# Designing a minibinder for a gamma-glutamylcyclotransferase AIG2-like protein

The target is a gamma-glutamylcyclotransferase AIG2-like domain-containing protein from Candidatus Naiadarchaeales, possibly just one domain of it.

Target sequence: MPKETVYYFSYGTDRTISVLERRIMGPLGKSSLKASICAPFLFWKALGFKTLIPYGILPQGEKIKVNGVLYELTQSQFGRIVADHDKRYPNRWETRAFKVTIEEKHELGENEVTAQAFVLKNDAAVGVTTRELGQSGFVTTRPAL

Starting binder sequence: SQKEKAEKDAAEEIDFAYKQKKVSLDNLYLAYENYFHNPDSPKVQKKLKEFLEKVYKKRKKSFKNKDFREAFKGLTKLLLKKTGDKELEKLLNV

Predicted starting complex, target first:
């Protein structure tokens, strides 16, 4: 039987379950897991937060560990998330497979899974870095806060 | 038309961020993300202004959190700088 399960790693707004369920247009149906990813990140600098907020994975750069949420989705549910990203952010995001580390104790299984995560396309990464974060570039650093 | 649909969707996301049982930091982030991707849209700017005004008026418990107050002020300042809308200045008193 073909598997229709996709692991999805969220570092953005859909790490909040109500946002995820809005985007998959229904209940998740499975538990989510705390997880982390090693990837090159761009962070938000505005809004007065002391904690750096992940904005997006850069297509290349120095990798750092970032915490997020791992979801086990059907292909249909994952397809809805991708469609939502393409609809709201045309030509901005693509998905890529990453090794993701599960950061909480669970009944069984692997400490690592291969999961899909959103990555900024090259043109979008350059545009965001130079325009909207607006101050001396982006922060690609700081695994510890 | 594609741009108009994206702006409509962003406005709906900002409404969704408000309509949660509690407006948290994550909801401010959701609103900000949708503004960030549509910063020149008058429709999205107006919706963000409405969001900030409603949070200010109706979500007083959210302001007990210091990080929420700082983020709310930050987002308000960002929109104020972008639009020059002086009505936003009163929202900084949180």
């Amino acid at each position: 039987m073909p598997k229709e399960t996709v692991y999805y790693f969220s570092y953005g707004t859909d790490r909040t379950i109500s946002v995820l369920e809005r985007r998959i247009m229904g209940p998740l149906g499975k538990s989510s897991l705390k997880a982390s990813i090693c990837a090159p990140f761009l962070f938000w600098k505005a809004l007065g937060f002391k904690t750096l907020i992940p904005y997006g994975i850069l297509p290349q750069g120095e990798k750092i560990k970032v915490n997020g949420v791992l979801y086990e989705l059907t292909q249909s549910q994952f397809g809805r998330i991708v469609a939502d990203h393409d609809k709201r952010y045309p030509n901005r995001w693509e998905t890529r497979a990453f090794k993701v580390t599960i950061e909480e104790k669970h009944e069984l299984g692997e400490n690592e899974v291969t999961a899909q995560a959103f990555v900024l396309k090259n043109d979008a990464a350059v545009g965001v870095t130079t325009r909207e974060l607006g101050q001396s570039g982006f922060v690609t650093t700081r695994p510890a806060l | 038309s594609q741009k108009e649909k994206a702006e409509k969707d962003a406005a709906e996301e900002i409404d969704f961020a408000y309509k949660q049982k509690k407006v948290s930091l994550d909801n401010l982030y959701l609103a900000y993300e949708n503004y960030f991707h549509n910063p020149d849209s008058p429709k999205v700017q107006k919706k963000l202004k409405e969001f900030l005004e409603k949070v200010y008026k109706k979500r007083k418990k959210s302001f007990k959190n210091k990080d929420f107050r700082e983020a709310f002020k930050g987002l308000t300042k960002l929109l104020l700088k972008k639009t020059g809308d002086k009505e936003l200045e009163k929202l900084l008193n949180v």

All structures and binding effects described here are computer predictions, not laboratory measurements.

## Candidate 1: L25R/A71L

Binder residues L25, in helix 2, and A71, in helix 5, both rest against target F49. What happens with arginine at 25 and a larger leucine at 71?

Result: The pair is computed to be neutral, so the starting design stays. L71 keeps the F49 contact, while R25 gives it up and sits near the like-charged target R15. Both positions appear tolerant, though opposing effects could cancel.

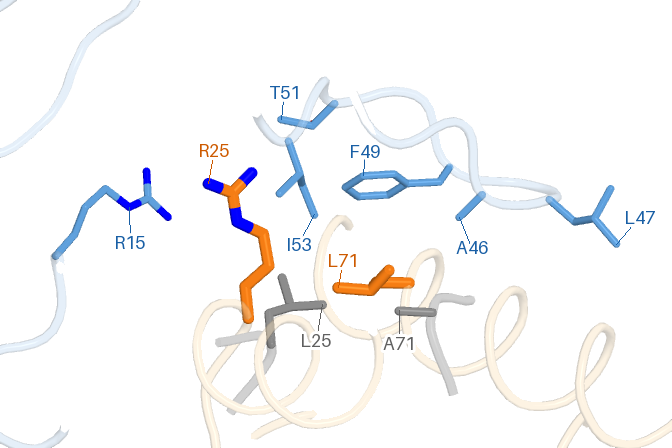
A71L and L25R near target R15, F49 and I53, with old side chains gray, new ones orange and target residues blue. Throughout, dashed lines are the polar contacts of just the one model drawn; the text goes by what most predictions agree on, which may be fewer bonds.

## Candidate 2: L30W/L75R

The binder's L30 packs against target T13, and its L75, in helix 5, grazes target L47. How do tryptophan and arginine fare in their place?

Result: This candidate is computed to be strongly unfavorable and is dropped. No reliable binding pose emerges, so contacts cannot explain it. Tryptophan may be too bulky, or arginine may disturb the binder's own packing.

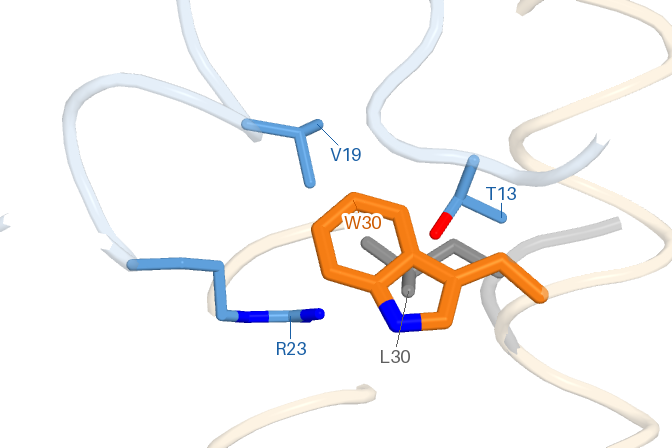
L30W with target T13, V19 and R23.

## Candidate 3: Y29F/N34Q/H37M

In binder helix 2, Y29 contacts target G12, T13, W44 and I53, hydrogen-bonding to W44 and the P54 backbone. N34 brushes target R88 and Y89, while H37 packs against Y55, Y89 and R92, hydrogen-bonding to Y55 and R92. What follows from phenylalanine, glutamine and methionine, respectively?

Result: Little change is computed, and the starting design remains. F29 packs against target F49 and I53, M37 against Y55 and Y89, and Q34 stays peripheral. The lost hydrogen bonds therefore seem dispensable.

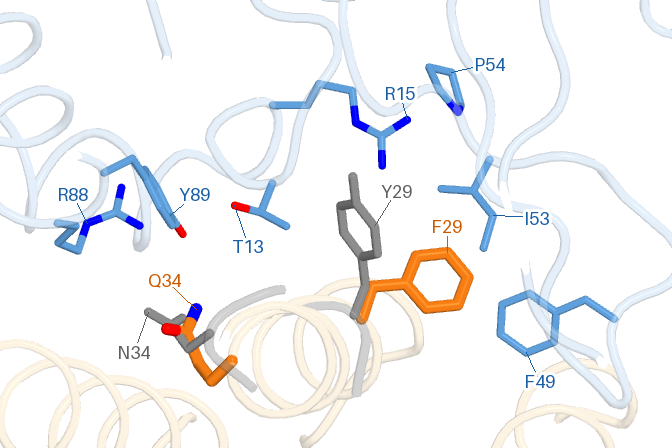
Y29F and N34Q with target F49, I53, R88 and Y89.

## Candidate 4: A6L/D9I/S24N

In binder helix 1, A6 lies at the edge of target K87 and R88, while D9 packs against both and forms a salt bridge with K87. Loop residue S24 has no lasting target contact. What do leucine, isoleucine and asparagine do here?

Result: The combination is computed to be strongly favorable and becomes the best design so far. L6 packs against R88 and I9 against K87 and R88, while N24 finds no steady partner. Covering the hydrocarbon stems of those charged side chains may outweigh the salt bridge, although no mutation is tested alone.

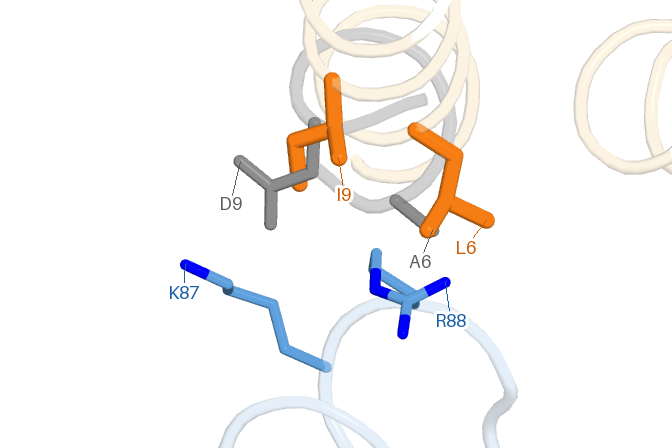
D9I and A6L with target K87 and R88.

## Candidate 5: E13R/D26V

The binder's E13, in helix 1, forms salt bridges with target R22 and R23, and its D26, in helix 2, forms one with R15. What if they become arginine and valine?

Result: A strongly unfavorable effect is computed, with no trustworthy pose, and neither mutation is kept. Removing both acids and adding a positive charge probably clashes with this arginine-rich surface.

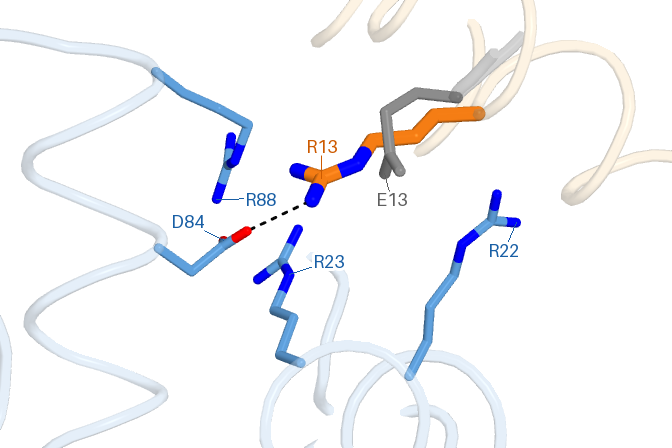
E13R with target R22, R23, D84 and R88.

## Candidate 6: L30A/L75N

Binder L30 lies against target T13, while L75 makes no steady target contact. What is the effect of alanine at 30 and asparagine at 75?

Result: These mutations are computed to be strongly unfavorable and are discarded. A30 hardly reaches T13, N75 skims target A46 and S136, and binder Y32 loses its packing against target W44. Lost contact at 30 could be responsible, as could a polar residue at 75 unsettling the binder's fold.

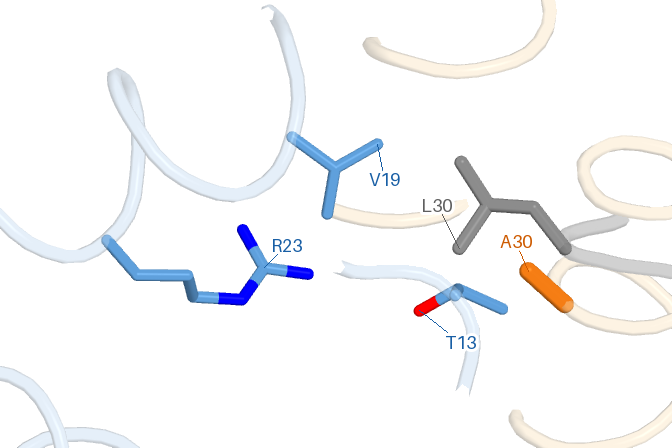
L30A with target T13, V19 and R23.

## Candidate 7: I9L/Y29L/D67E

Binder I9 covers target K87 and R88, Y29 packs against W44 and I53, and D67, in helix 5, grazes T51. How does the design respond to leucine at 9 and 29 and glutamate at 67?

Result: The response is computed to be neutral, leaving candidate 4 in place. L9 retains K87, L29 contacts T13, W44 and I53, and E67 remains marginal. Position 29 apparently needs no aromatic ring.

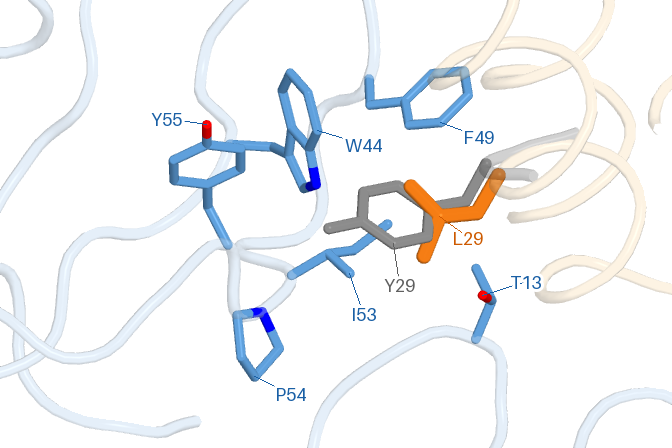
Y29L with target T13, W44 and I53.

## Candidate 8: N27L/H37F

In binder helix 2, N27 has no consistent target partner, and H37 now packs against target Y89 and R92. What do leucine and phenylalanine bring?

Result: Together they are computed to be favorable, making this the best design so far. F37 nestles among target W44, Y55, R92, V128, R131 and F138, whereas L27 only brushes V19. Binder N24 also gains a hydrogen bond to target T16. A nonpolar ring plausibly suits the aromatics and arginine stems around 37, though L27 may contribute.

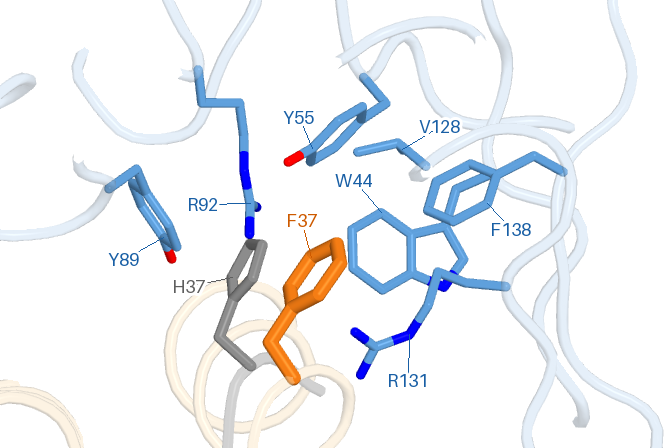
H37F with target W44, Y55, R92, V128, R131 and F138.

## Candidate 9: Y29F/L75I

Binder Y29 now contacts target T13, W44, F49 and I53, and L75 lightly touches L47. What comes of removing the tyrosine hydroxyl and placing isoleucine at 75?

Result: A favorable effect is computed, and both mutations join the best design so far. F29 keeps W44 and I53, while I75 has no steady target contact. Binder D26 gains a hydrogen bond to the target T16 backbone, and D67 gains one to T51. The benefit may come from subtle reseating; Y29F was part of neutral candidate 3, so context or L75I may matter.

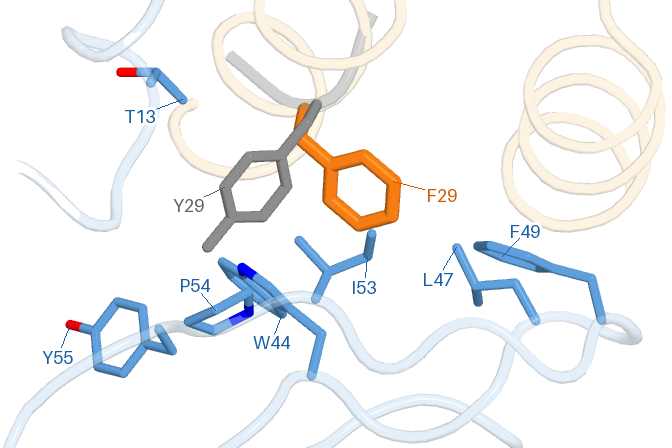
Y29F with target T13, W44, F49 and I53.

## Candidate 10: F16Q/D26Y

F16, in binder helix 1, lies across target S18, V19 and R22. Binder D26 packs against target T13 and T16, forms a salt bridge with R15 and hydrogen-bonds to T16. How do glutamine and tyrosine compare?

Result: The exchange is computed to be strongly unfavorable and is rejected. Q16 retains only R22. Y26 hydrogen-bonds to R15 and packs against R15 and I53, but loses the salt bridge and the hold on T16. Either position could account for the decline.

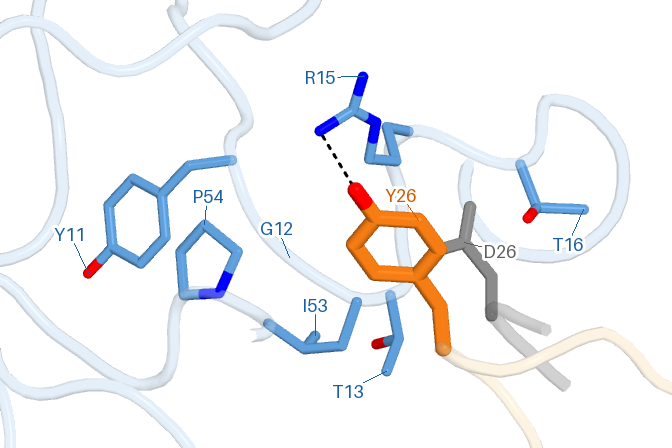
D26Y with target T13, R15, T16 and I53.

## Candidate 11: F16T/L78T

Binder F16 spans target S18, V19 and R22, and L78, in helix 5, meets target S136. What happens with threonine at both?

Result: Computed to be strongly unfavorable, this candidate is set aside. Binder T16 reaches only R22, and T78 just skims S136 and F138. The binder's D26 also loses its bonds to target T16, suggesting that the ring at 16 helps position that part of the interface.

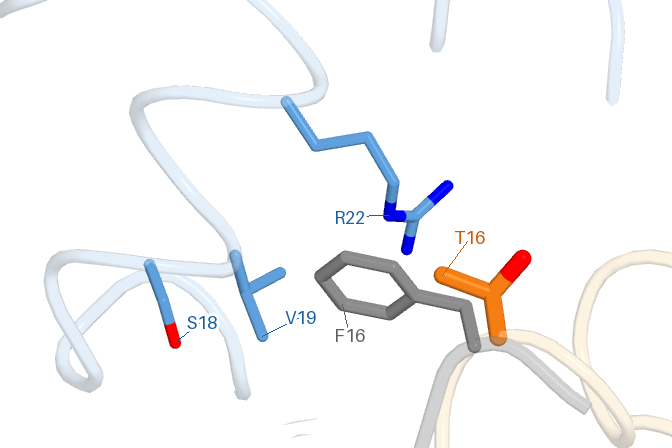
F16T with target S18, V19 and R22.

## Candidate 12: Q20K/L78A

Binder loop residue Q20 grazes target S18, while L78 packs against S136. What do lysine and alanine change?

Result: The outcome is computed to be neutral, and candidate 9 stays. K20 packs against S18, and A78 has no lasting target contact. The L78 contact looks expendable, which points toward F16T as the main cost in candidate 11.

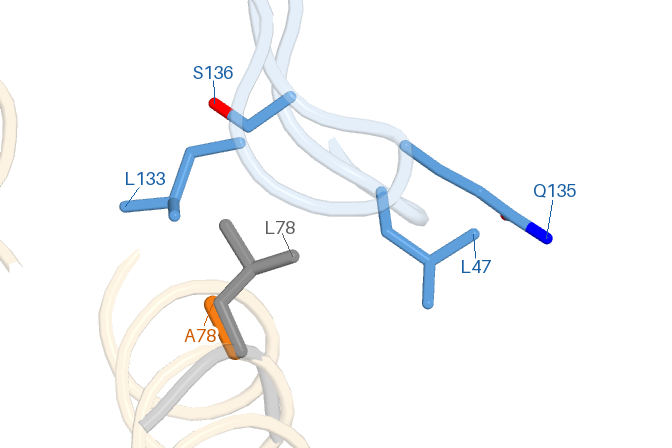
L78A with target L47, L133, Q135 and S136.

## Candidate 13: F16K/F29A/F37D

Binder F16 contacts target S18, V19 and R22; F29 contacts W44 and I53; and F37 contacts Y55, R92 and V128. What follows when these rings become lysine, alanine and aspartate?

Result: The set is computed to be strongly unfavorable and is not retained. The pose shifts, K16 sits by the like-charged R22, and A29 keeps only I53. D37 forms salt bridges with R92 and R131, but these apparently cannot offset the combined loss of nonpolar packing.

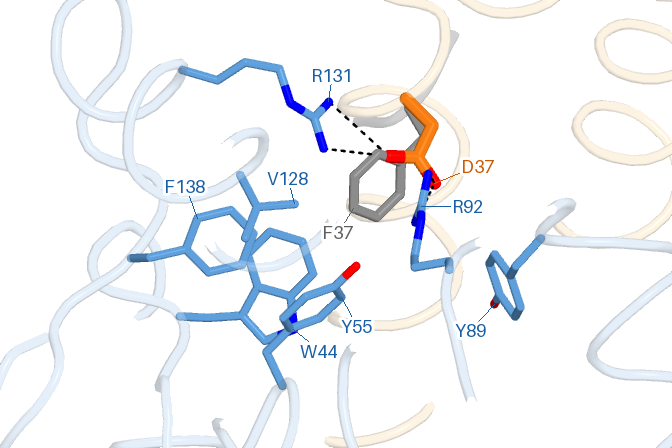
F37D with target Y55, R92, V128 and R131.

## Candidate 14: L30M/Y32R

In binder helix 2, L30 meets target T13 and Y32 meets target W44. How do methionine and arginine perform?

Result: An unfavorable effect is computed, so neither is adopted. M30 keeps T13, and R32 contacts W44 and F138. However, binder F36 loses W44, and D26 loses its bond to the target T16 backbone. The more flexible side chains may seat the helix less well, but their separate effects are unknown.

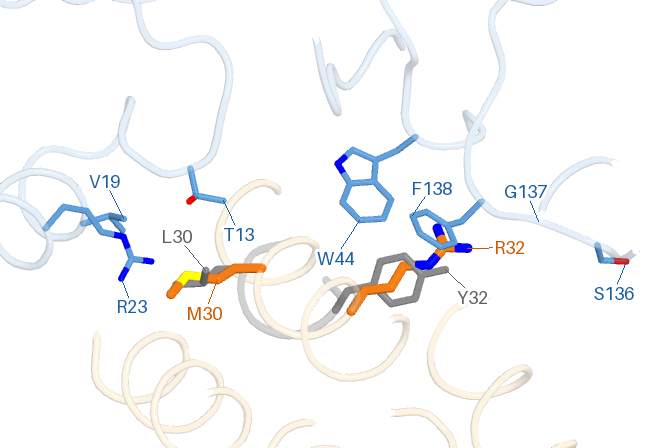
Y32R and L30M with target T13, W44 and F138.

## Candidate 15: L27P/F36L

Also in binder helix 2, L27 brushes target V19, while F36 packs against W44, R131, L133, G137 and F138. What do proline and leucine do?

Result: The pair is computed to be strongly unfavorable and is dropped. P27 has no steady target contact, L36 keeps only W44, and binder N24 and D26 lose contacts with target T16 and T13, respectively. Proline may distort the helix, so the smaller side chain at 36 need not be the cause.

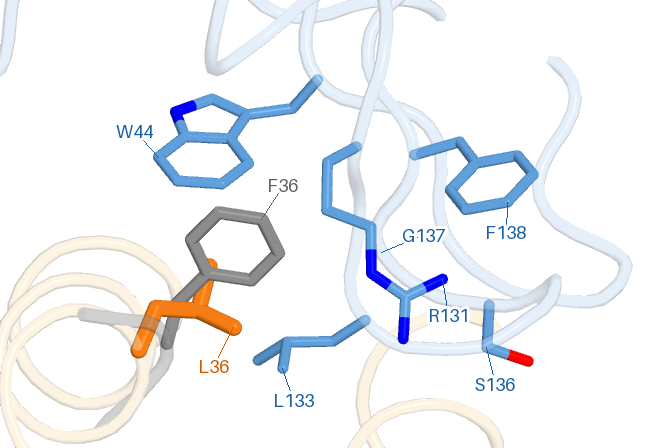
F36L with target W44, R131, L133, G137 and F138.

## Candidate 16: L25I/L27A

Binder L25 and L27 make only glancing contact with target I53 and V19, respectively. What is the effect of isoleucine and alanine?

Result: Essentially no change is computed, and candidate 9 holds. I25 packs against F49 and I53, while A27 has no stable partner. Leucine at 27 seems unnecessary, supporting H37F as the main contributor in candidate 8.

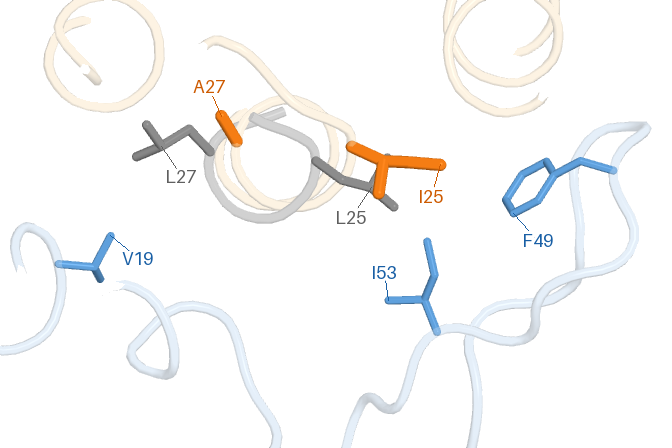
L25I and L27A with target V19, F49 and I53.

## Candidate 17: I9D/F16D

Binder I9 packs against target K87 and R88, and F16 against S18, V19 and R22. How does aspartate fare at each of these sites beside positive charges?

Result: The substitutions are computed to be strongly unfavorable and are discarded. D9 forms a salt bridge with K87 and D16 with R22, but packing against K87, R88, S18 and V19 disappears. In line with candidates 4 and 11, nonpolar coverage appears worth more here than charge pairing.

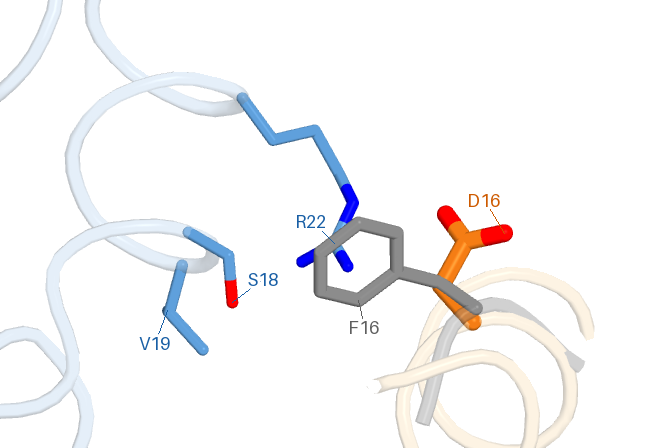
F16D with target S18, V19 and R22.

## Candidate 18: L25E/F29L/F36R

Binder L25 grazes target I53, F29 contacts W44 and I53, and F36 contacts W44, R131, L133, G137 and F138. What happens with glutamate, leucine and arginine, respectively?

Result: This combination is computed to be neutral and is not carried forward. E25 packs against F49, L29 keeps W44 and I53, and R36 retains only F138. New contacts, such as binder Y32 with target L47, may compensate. Still, F36 seems replaceable, making proline the likelier problem in candidate 15.

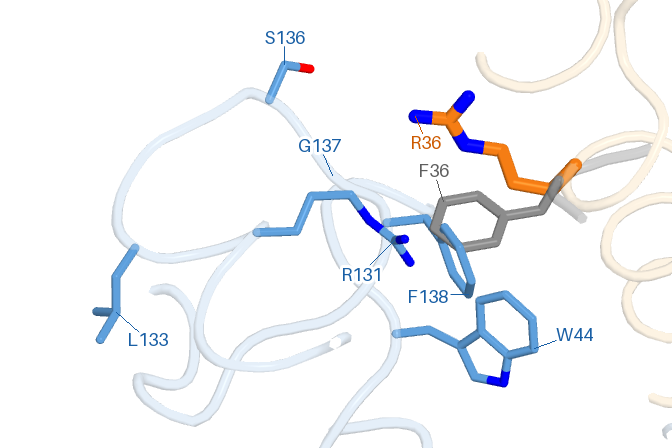
F36R with target W44, R131, L133, G137 and F138.

## The resulting design

Candidate 9 is the best overall, carrying A6L/D9I/S24N/N27L/Y29F/H37F/L75I. It is computed to be strongly favorable relative to the start, with a confidently predicted interface.

Final binder sequence: SQKEKLEKIAAEEIDFAYKQKKVNLDLLFLAYENYFFNPDSPKVQKKLKEFLEKVYKKRKKSFKNKDFREAFKGITKLLLKKTGDKELEKLLNV

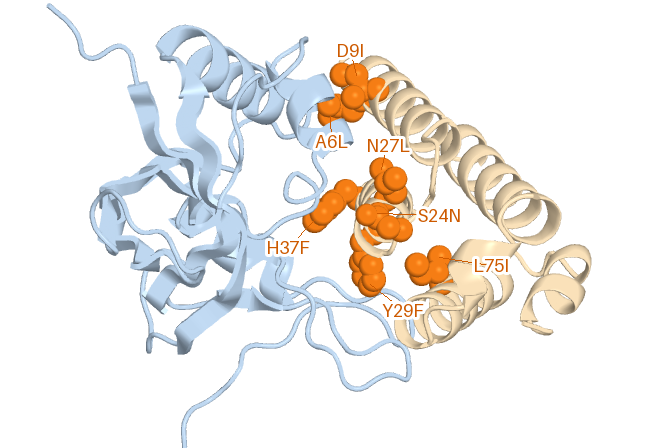
The whole final complex, with the target pale blue, the binder pale orange and side chains that differ from the start as orange spheres.

## What this target wants from a binder

Binder helices 1 and 2 carry most of the modelled interface. Because mutations come in groups, each positional preference is an inference.

In helix 1, the predictions favor nonpolar side chains at 6 and 9, by target K87, R88 and P90, and phenylalanine at 16, across S18, V19 and R22. They also favor keeping acids at 13, facing R22 and R23, and at 26 in helix 2, where aspartate engages R15 and T16.

Elsewhere in helix 2, they favor phenylalanine or leucine at 29 against target W44 and I53, leucine at 30 against T13, tyrosine at 32 against W44, and phenylalanine at 37 against Y55, R92 and V128. Position 75 does best when nonpolar, perhaps for the binder's own fold. Positions 20, 25, 36, 67, 71 and 78 accept some variation.

The predictions argue against polar or charged replacements for F16, proline at 27, much larger or smaller residues at 30, loss of the acids at 13 and 26, and trading nonpolar packing for salt bridges at 9, 16 or 37.